# Antibody Fv design against an ArsR family transcriptional regulator

Target, an ArsR family transcriptional regulator from Enterobacteriaceae: MIQYLIKSKVDRIQCNDTGKRIYETLAYLYKGKPTPLKYSDVLHRAGCSEAGLKFWLKQLSNFGVIEIKELSFSTFNLKRLSKEIEFIYSTL

Starting Fv, numbered sequentially along each of its heavy and light chains: VH: QVELVQSGAEVKKPGESLKISCKGSGYTFTNNPTGWVRQAPGKGLEWMGIISPLLSAIRYSPSFQGQVTISADKSISTAYLQWSSLKASDTAMYYCATIFGNPFTFDYWGQGTLVTVSS VL: DIALTQPASVSGSPGQSITISCTGTSSDVGDLKYVSWYQQHPGKAPKLMIYDVSKRPSGVSNRFSGSKSGNTASLTISGLQAEDEADYYCSSRPNSETALVFGGGTKLTVL

This is the structural model for those sequences.
């Protein structure tokens, strides 16, 4: 498991492999401007369950790593993504 | 039933340390960020910072960066706000609040902890 | 460094509608992202009244509504009642993404 500690200049987050793959998938798909995405495309590319996707989208959004807006049952708008993410781990 | 219960009022002198607490119950504490909000007597609300226990991550308001320490203990569902050396200007009501399902929205608030710092 | 401007006070009579404004006066807050409104009675914790500009939490009266136009968000209270007398705070997420910012607050007096 990769653990992350936040520093003032770079967003560092602790998440599991699923959370990391979801973030990396969003970062790959994000066009630098509000980007409509299908939940199905994201979960397929990230290799996760629908429950895992919804959980991590909520966690990343609630802390401000991403900004999303649901457009329909099957689509959402990725409005903003923090590009200054560093995946880190704790030796604890 | 979602509840945030804060530690009791404090009367301190300048230079003393203090750690106040906020215990969450009725929800998954680890999955829901906890924020701290200050309200000086007769003044408005000021956002101090927020902690995500799940992400092991803390964000501070620039006005409070280096002035306080925010922490949490997941095992007892408790967030903390801590000063190493109190000042008279730290006299205020301190609220904890949690984000519960909607980004940057404090759905549930603790009852507040009054901190009085006087010489 | 507070960049969300609210009027210091607003008053109205029972049954009237009143509007409280919240203006993002800098480029950092002018987009008014994730606007929420909180009601605070004296000696009590704030209570969430409106989130995401215009959405009401369960249990909040439909007399409370929110909107946004340009760099100004608005809370409207229709059918004003005595118990609406309180302080009201807006909040928004700045573009810098380093903070959540509260407005300075508005005291509503019901005459």
């Amino acid at each position: 498991m990769i653990q992350y500690l936040i520093k003032s200049k770079v967003d560092r987050i602790q998440c599991n492999d699923t959370g990391k793959r979801i973030y990396e998938t969003l970062a790959y798909l994000y066009k630098g401007k509000p980007t409509p995405l299908k939940y199905s495309d994201v979960l397929h590319r990230a290799g996760c369950s629908e429950a895992g996707l919804k959980f991590w989208l909520k966690q990343l959004s609630n802390f401000g790593v991403i900004e999303i807006k649901e457009l329909s049952f099957s689509t959402f708008n990725l409005k903003r993504l923090s590009k200054e993410i560093e995946f880190i781990y704790s030796t604890l | 039933q979602v509840e945030l219960v804060q530690s009791g009022a404090e009367v301190k002198k300048p230079g003393e340390s203090l750690k106040i607490s906020c215990k969450g119950s009725g929800y998954t504490f680890t999955n829901n960020p906890t924020g701290w909000v200050r309200q000086a007597p007769g003044k408005g609300l000021e956002w101090m910072g927020i902690i995500s226990p799940l992400l092991s991550a803390i964000r501070y308001s620039p006005s409070f960066q280096g002035q306080v320490t925010i922490s949490a203990d997941k095992s007892i569902s408790t967030a903390y706000l801590q000063w190493s050396s109190l000042k008279a200007s730290d006299t205020a009501m301190y609220y904890c609040a949690t984000i519960f399902g909607n980004p940057f929205t404090f759905d549930y608030w603790g009852q507040g902890t009054l901190v009085t710092v006087s010489s | 460094d507070i960049a969300l401007t609210q009027p210091a006070s607003v008053s109205g009579s029972p049954g009237q509608s009143i509007t409280i404004s919240c203006t993002g006066t800098s480029s950092d807050v002018g987009d008014l992202k994730y606007v929420s409104w909180y009601q605070q009675h004296p000696g009590k914790a704030p209570k969430l009244m409106i989130y995401d500009v215009s959405k009401r939490p369960s249990g909040v009266s439909n007399r409370f509504s929110g909107s946004k136009s340009g760099n100004t968000a608005s809370l409207t209270i229709s059918g004003l009642q005595a118990e609406d007398e309180a302080d009201y705070y807006c909040s928004s997420r700045p573009n810098s993404e380093t903070a959540l910012v509260f407005g300075g607050g508005t005291k509503l007096t019901v005459l």

All structures and binding changes were computed rather than measured, with each variant judged on its predicted interface.

1. Heavy L54Y left predicted binding about the same, and the starting design was kept. Tyrosine lay against target F55, W56 and Q59, just as leucine had. This largely aromatic patch of helix seemed to accept either an aliphatic side chain or a phenol ring, with no evident benefit from the extra size.

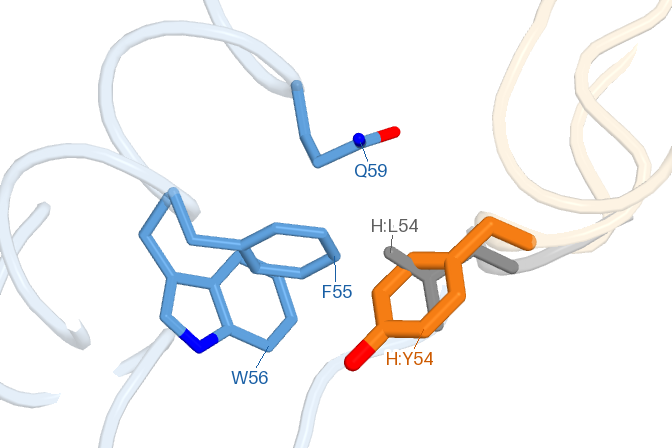
Heavy L54Y beside target F55, W56 and Q59, with the old side chain gray, the new one orange and target residues blue. Here and below, any dashes link polar atoms that lie close in one sampled model; only those that persist from model to model count as bonds in the text.

2. Heavy P33E, L54D and I99M with light R93E came out far behind the starting design in the prediction. The variant could not be placed reliably. Acids replaced heavy P33 against target N62, heavy L54 on the aromatic patch, and light R93, which had formed a salt bridge with target E67. Buried charge and repulsion were both plausible causes.

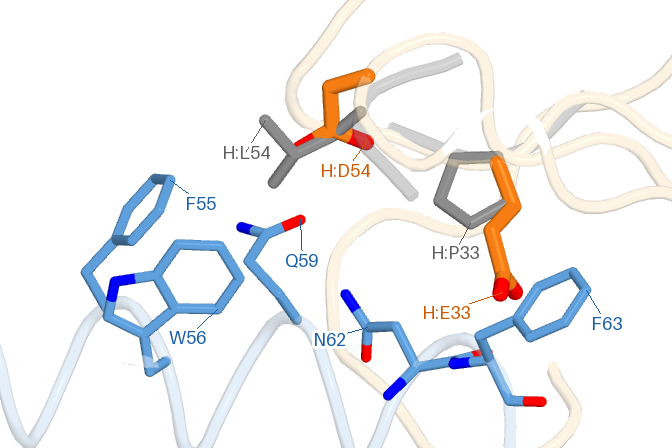
Heavy P33E and L54D overlaid on the earlier pose, near target F55, W56 and N62.

3. With heavy N31H, L54R and S56Y plus light Y34D, predicted affinity was far lower than at the start. No dependable binding mode emerged. Heavy N31 and L54 had touched target F55, heavy S56 had hydrogen-bonded to target Q14, and light Y34 had rested against target E67. Aspartate beside that glutamate may have been repelled, although the trial did not separate the mutations.

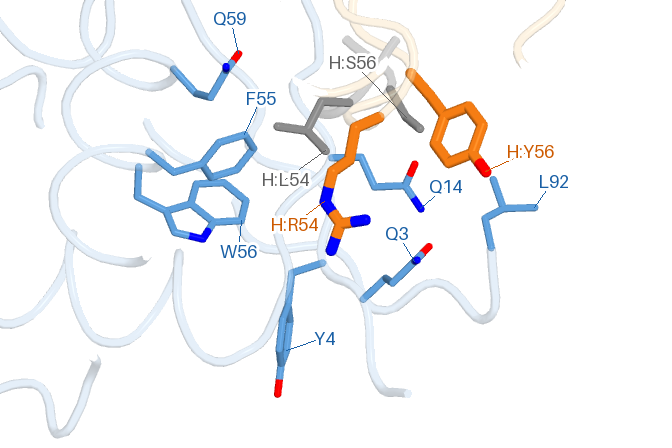
Heavy L54R and S56Y with target Q14, F55, W56 and Q59.

4. Heavy I99E was predicted to bind far more weakly than the starting design. Isoleucine had packed against target N62 from CDR-H3, while the variant's placement was uncertain. A carboxylate there may have had to shed water without gaining an oppositely charged partner.

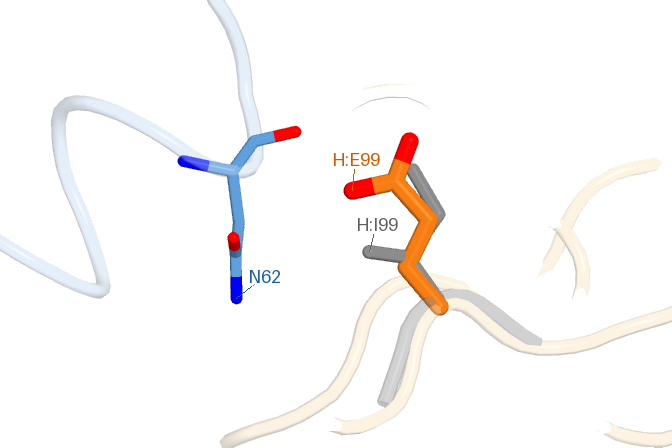
Heavy I99E superimposed on the earlier pose beside target N62.

5. Heavy R59G, I99E and G101F with light E97Q made predicted binding much weaker than at the start, leaving the new contacts undefined. The mutations removed the charges behind the salt bridges from heavy R59 to target D11 and from light E97 to target R80. Glycine also could not supply arginine's hydrogen bond to the target F63 backbone. Heavy I99E had been damaging alone, however, so the cost of these losses remained unknown.

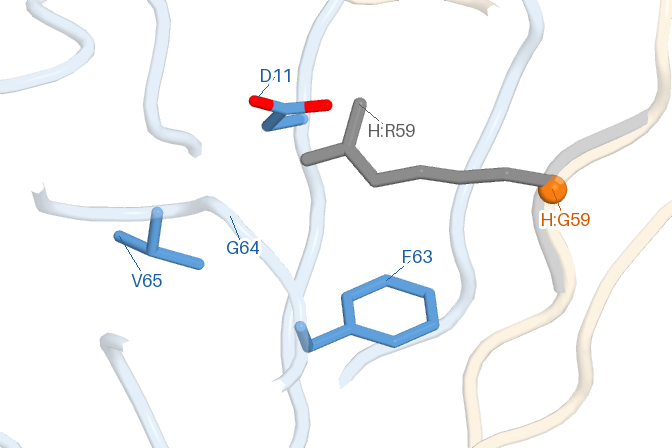
Heavy R59G overlaid on the earlier pose, with target D11, F63 and G64.

6. Heavy I99N came out behind the starting design in the prediction, and its fit against target N62 could not be established. The drop was smaller than with glutamate, suggesting that losing isoleucine's nonpolar packing was costly and that a negative charge added to the cost.

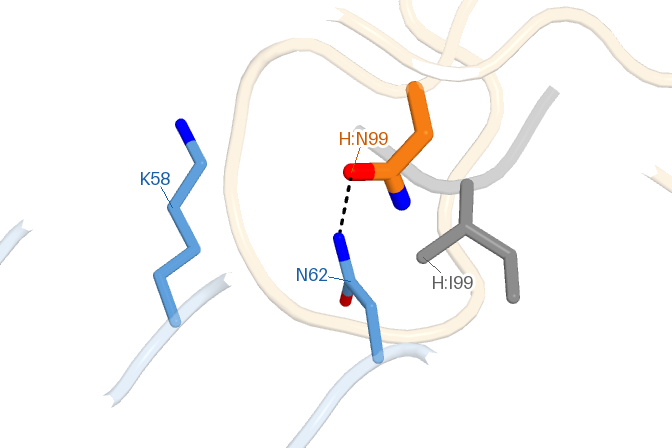
Heavy I99N near target K58 and N62.

7. For heavy L55I, predicted affinity fell far below that of the starting design, with no trustworthy arrangement of the complex. Leucine had packed against target F63 while its backbone hydrogen-bonded to that of target Q14. Isoleucine is similarly hydrophobic but branches closer to the backbone, which may have disturbed either contact.

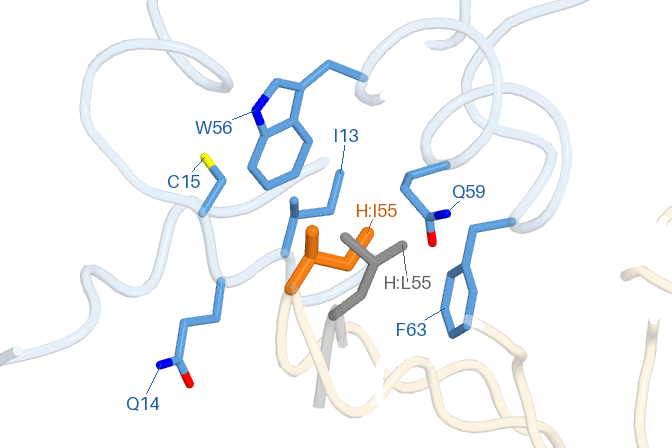
Heavy L55I among target I13, Q14, W56 and F63.

8. Heavy I58V and N102H with light R93K and T98R were predicted to bind more tightly than the start, and this became the best design so far. Light R98 formed a salt bridge with target D11, where threonine had made no lasting contact. Light K93 kept the bridge to target E67, though near the like-charged target R80. Both mutated heavy positions still only grazed the target. The binder shifted, bringing heavy P103 against target S61. The added bridge was a plausible contributor, but it was not tested alone.

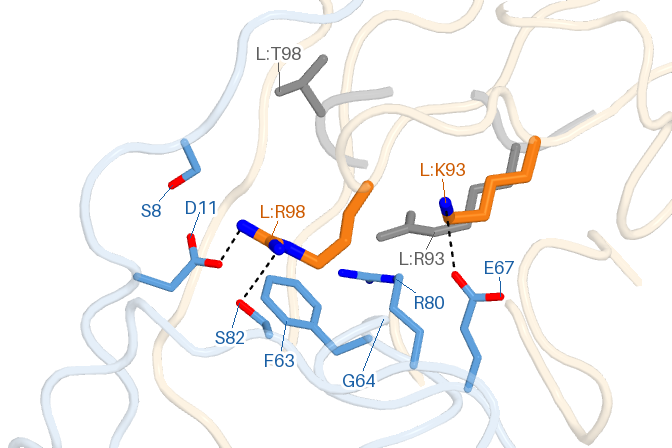
Light T98R and R93K with target D11, E67 and R80.

9. Heavy L54R, L55W and G101L with light V101E fell far behind the trial 8 design in the prediction. The binder's position was unresolved. Arginine put charge on the aromatic patch, and tryptophan may have been too bulky where heavy L55 had met target I13 and F63. The other two positions had made little or no contact.

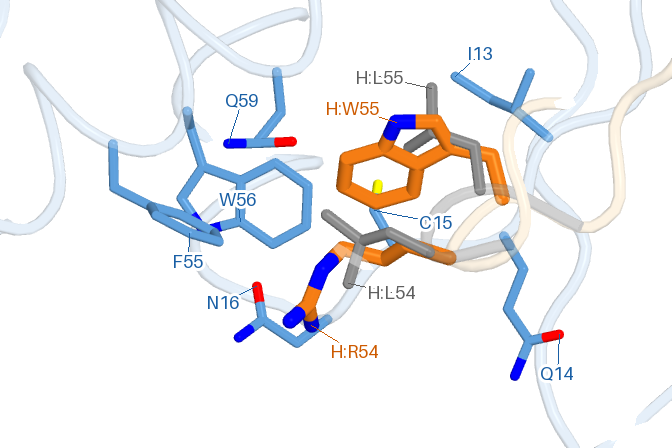
Heavy L55W and L54R laid over the earlier pose, near target I13, Q14, F55 and W56.

10. Heavy I51F, I99L and P103N with light Y34L gave much lower predicted affinity than the best design so far. Heavy I99, heavy P103 and light Y34 had packed against target N62, S61 and E67, respectively, while heavy I51 had only brushed target F63. Reshaping them together may have spoiled the fit, but the modelled complex was too uncertain to show how.

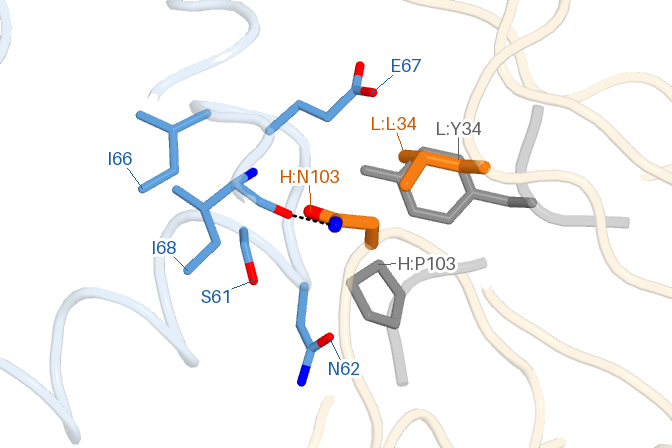
Heavy P103N and light Y34L with target S61, N62 and E67.

11. Heavy L54H was predicted to bind far more weakly than the best design so far. No reliable contacts replaced leucine's packing on target F55, W56 and Q59. Since tyrosine had been tolerated in the starting design, a ring was probably acceptable, but the smaller, more polar histidine may have offered too little hydrophobic surface.

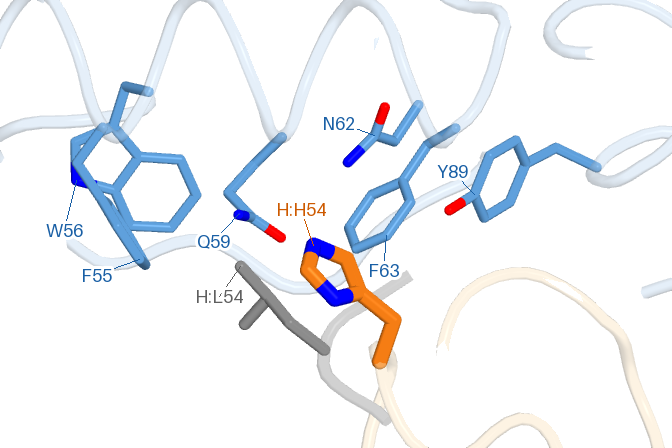
Heavy L54H beside target F55, W56 and Q59.

12. With heavy L55I, A57L and F100L plus light K93R, predicted binding was much weaker than for the best design so far, and no clear binding mode was found. Heavy L55I had already been harmful alone and might have sufficed. Leucine could also have crowded target F63, where the small heavy A57 had fitted.

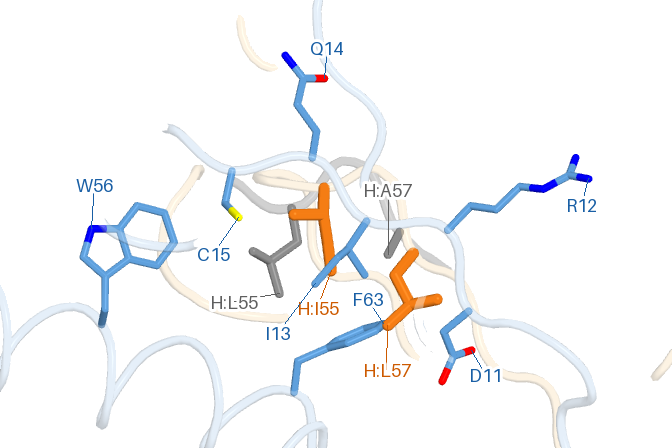
Heavy L55I and A57L overlaid on the earlier pose, with target I13, Q14 and F63.

13. Heavy L55T came out far behind the best design so far in the prediction. Leucine had touched target I13 and F63 and held the backbone bond to target Q14, whereas threonine's contacts could not be assigned. Threonine and isoleucine both branch at the beta carbon, so their shared result pointed to shape more than polarity.

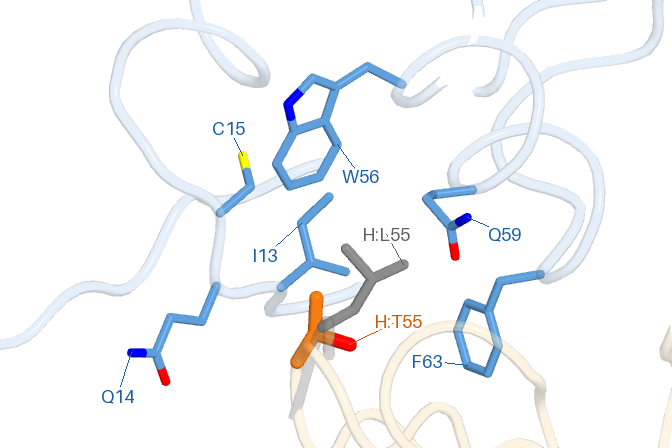
Heavy L55T superimposed on the earlier pose near target I13, Q14 and F63.

14. Heavy I51L and H102T with light R98F and V101P lowered predicted affinity relative to the best design so far. Light F98 lay against target F63 and G64 instead of bridging to target D11, and the other mutated positions made little or no contact. The binder moved, adding hydrogen bonds involving backbone between heavy N31 and target Q59 and between heavy F100 and target K58. These gains may not have repaid the lost charge pair.

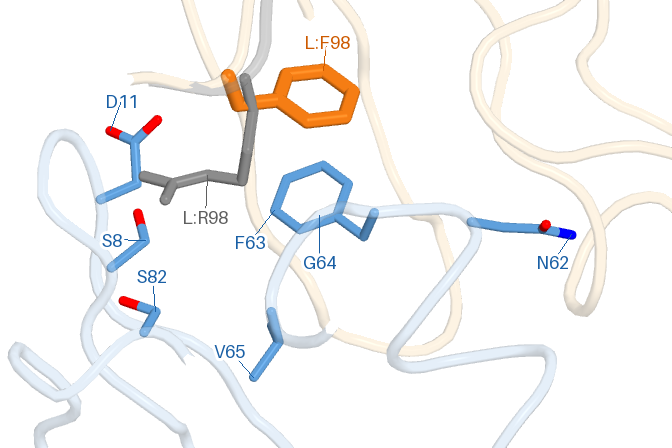
Light R98F with target D11, F63 and G64.

15. Heavy G101E with light P94A, R98T and A99L was predicted to bind more weakly than the best design so far. Light T98 lost the bridge to target D11, and light L99 only skimmed target F63 and G64. A shift added the same hydrogen bonds as in trial 14 and packed light K33 against target E67, but took heavy P103 off target S61. Both trials suggested that light R98 mattered, though neither isolated it.

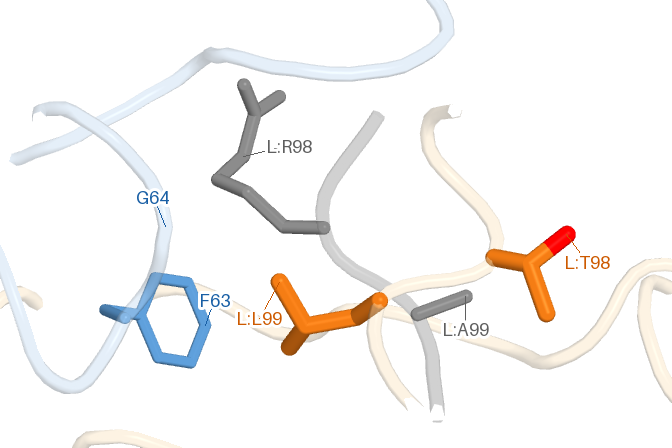
Light R98T and A99L near target F63 and G64, with the old binder laid onto the new pose.

16. Heavy N31G and P103L with light D28A and V101A left predicted affinity far lower than that of the best design so far. The variant had no convincing placement. Glycine removed the side chain that had met target F55, and leucine replaced the rigid proline against target S61, possibly loosening both loops. Neither light residue had contacted the target consistently.

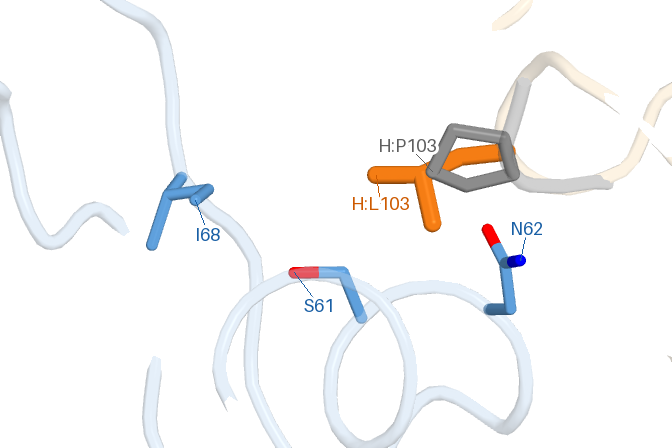
Heavy P103L laid over the earlier pose beside target S61, N62 and I68.

17. Light A99R made predicted binding far stronger than in the trial 8 design and was kept. Neither alanine nor arginine held a steady contact with the target. Neighboring light R98, however, gained a hydrogen bond to the target G64 backbone and packing against target S82, while heavy S56 lost its hydrogen bond to target Q14. The effect may have been indirect, through CDR-L3 positioning, but the contacts did not fully explain its size.

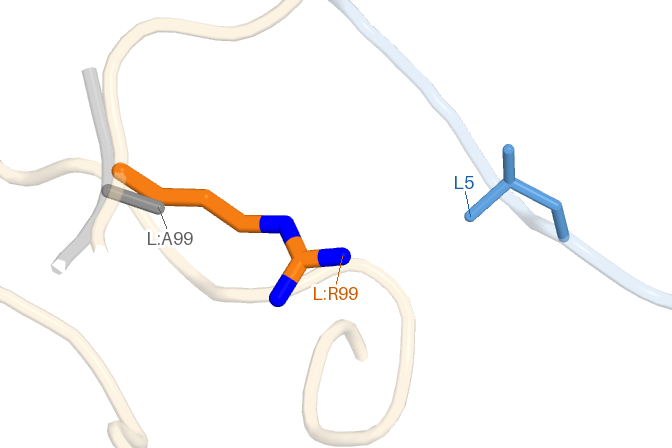
Light A99R with target L5.

The best design overall came from trial 17 and carried heavy I58V and N102H with light R93K, T98R and A99R. It was predicted to bind far more tightly than the start, with a confidently modelled interface.

Final Fv: VH: QVELVQSGAEVKKPGESLKISCKGSGYTFTNNPTGWVRQAPGKGLEWMGIISPLLSAVRYSPSFQGQVTISADKSISTAYLQWSSLKASDTAMYYCATIFGHPFTFDYWGQGTLVTVSS VL: DIALTQPASVSGSPGQSITISCTGTSSDVGDLKYVSWYQQHPGKAPKLMIYDVSKRPSGVSNRFSGSKSGNTASLTISGLQAEDEADYYCSSKPNSERRLVFGGGTKLTVL

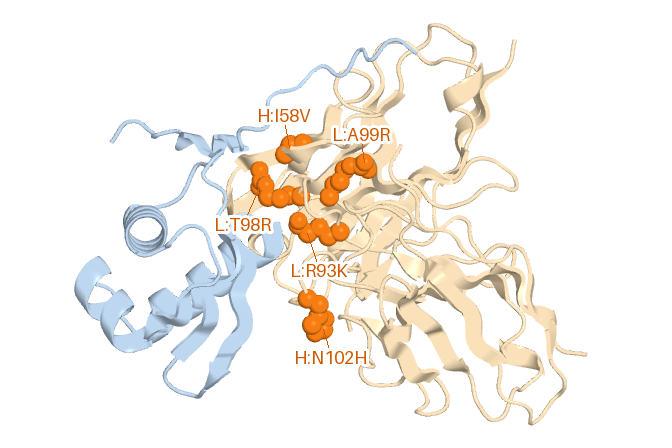
The final complex, with the target pale blue, the binder pale orange and side chains that differ from the start as orange spheres.

The predictions favored hydrophobic CDR-H2 packing with complementary charges nearby. Heavy position 54 suited leucine or tyrosine on target F55 and W56. Heavy 55 preferred leucine, which met target I13, W56 and F63 and made a backbone bond to target Q14. Heavy I50, S52, A57 and R59 also surrounded target F63, while nonpolar heavy I99 and P103 covered target N62 and S61. Basic side chains suited the target's acids: heavy R59 and light R98 paired with target D11, and light K93 with target E67, which light Y34 also hydrogen-bonded. Arginine was strongly favored over alanine at light 99 despite lacking a steady contact.

Single mutations argued against histidine at heavy 54, beta-branched residues at heavy 55, and acidic or polar residues at heavy 99. Combined mutations suggested, less firmly, avoiding charge at heavy 54 and keeping heavy P103 and light R98.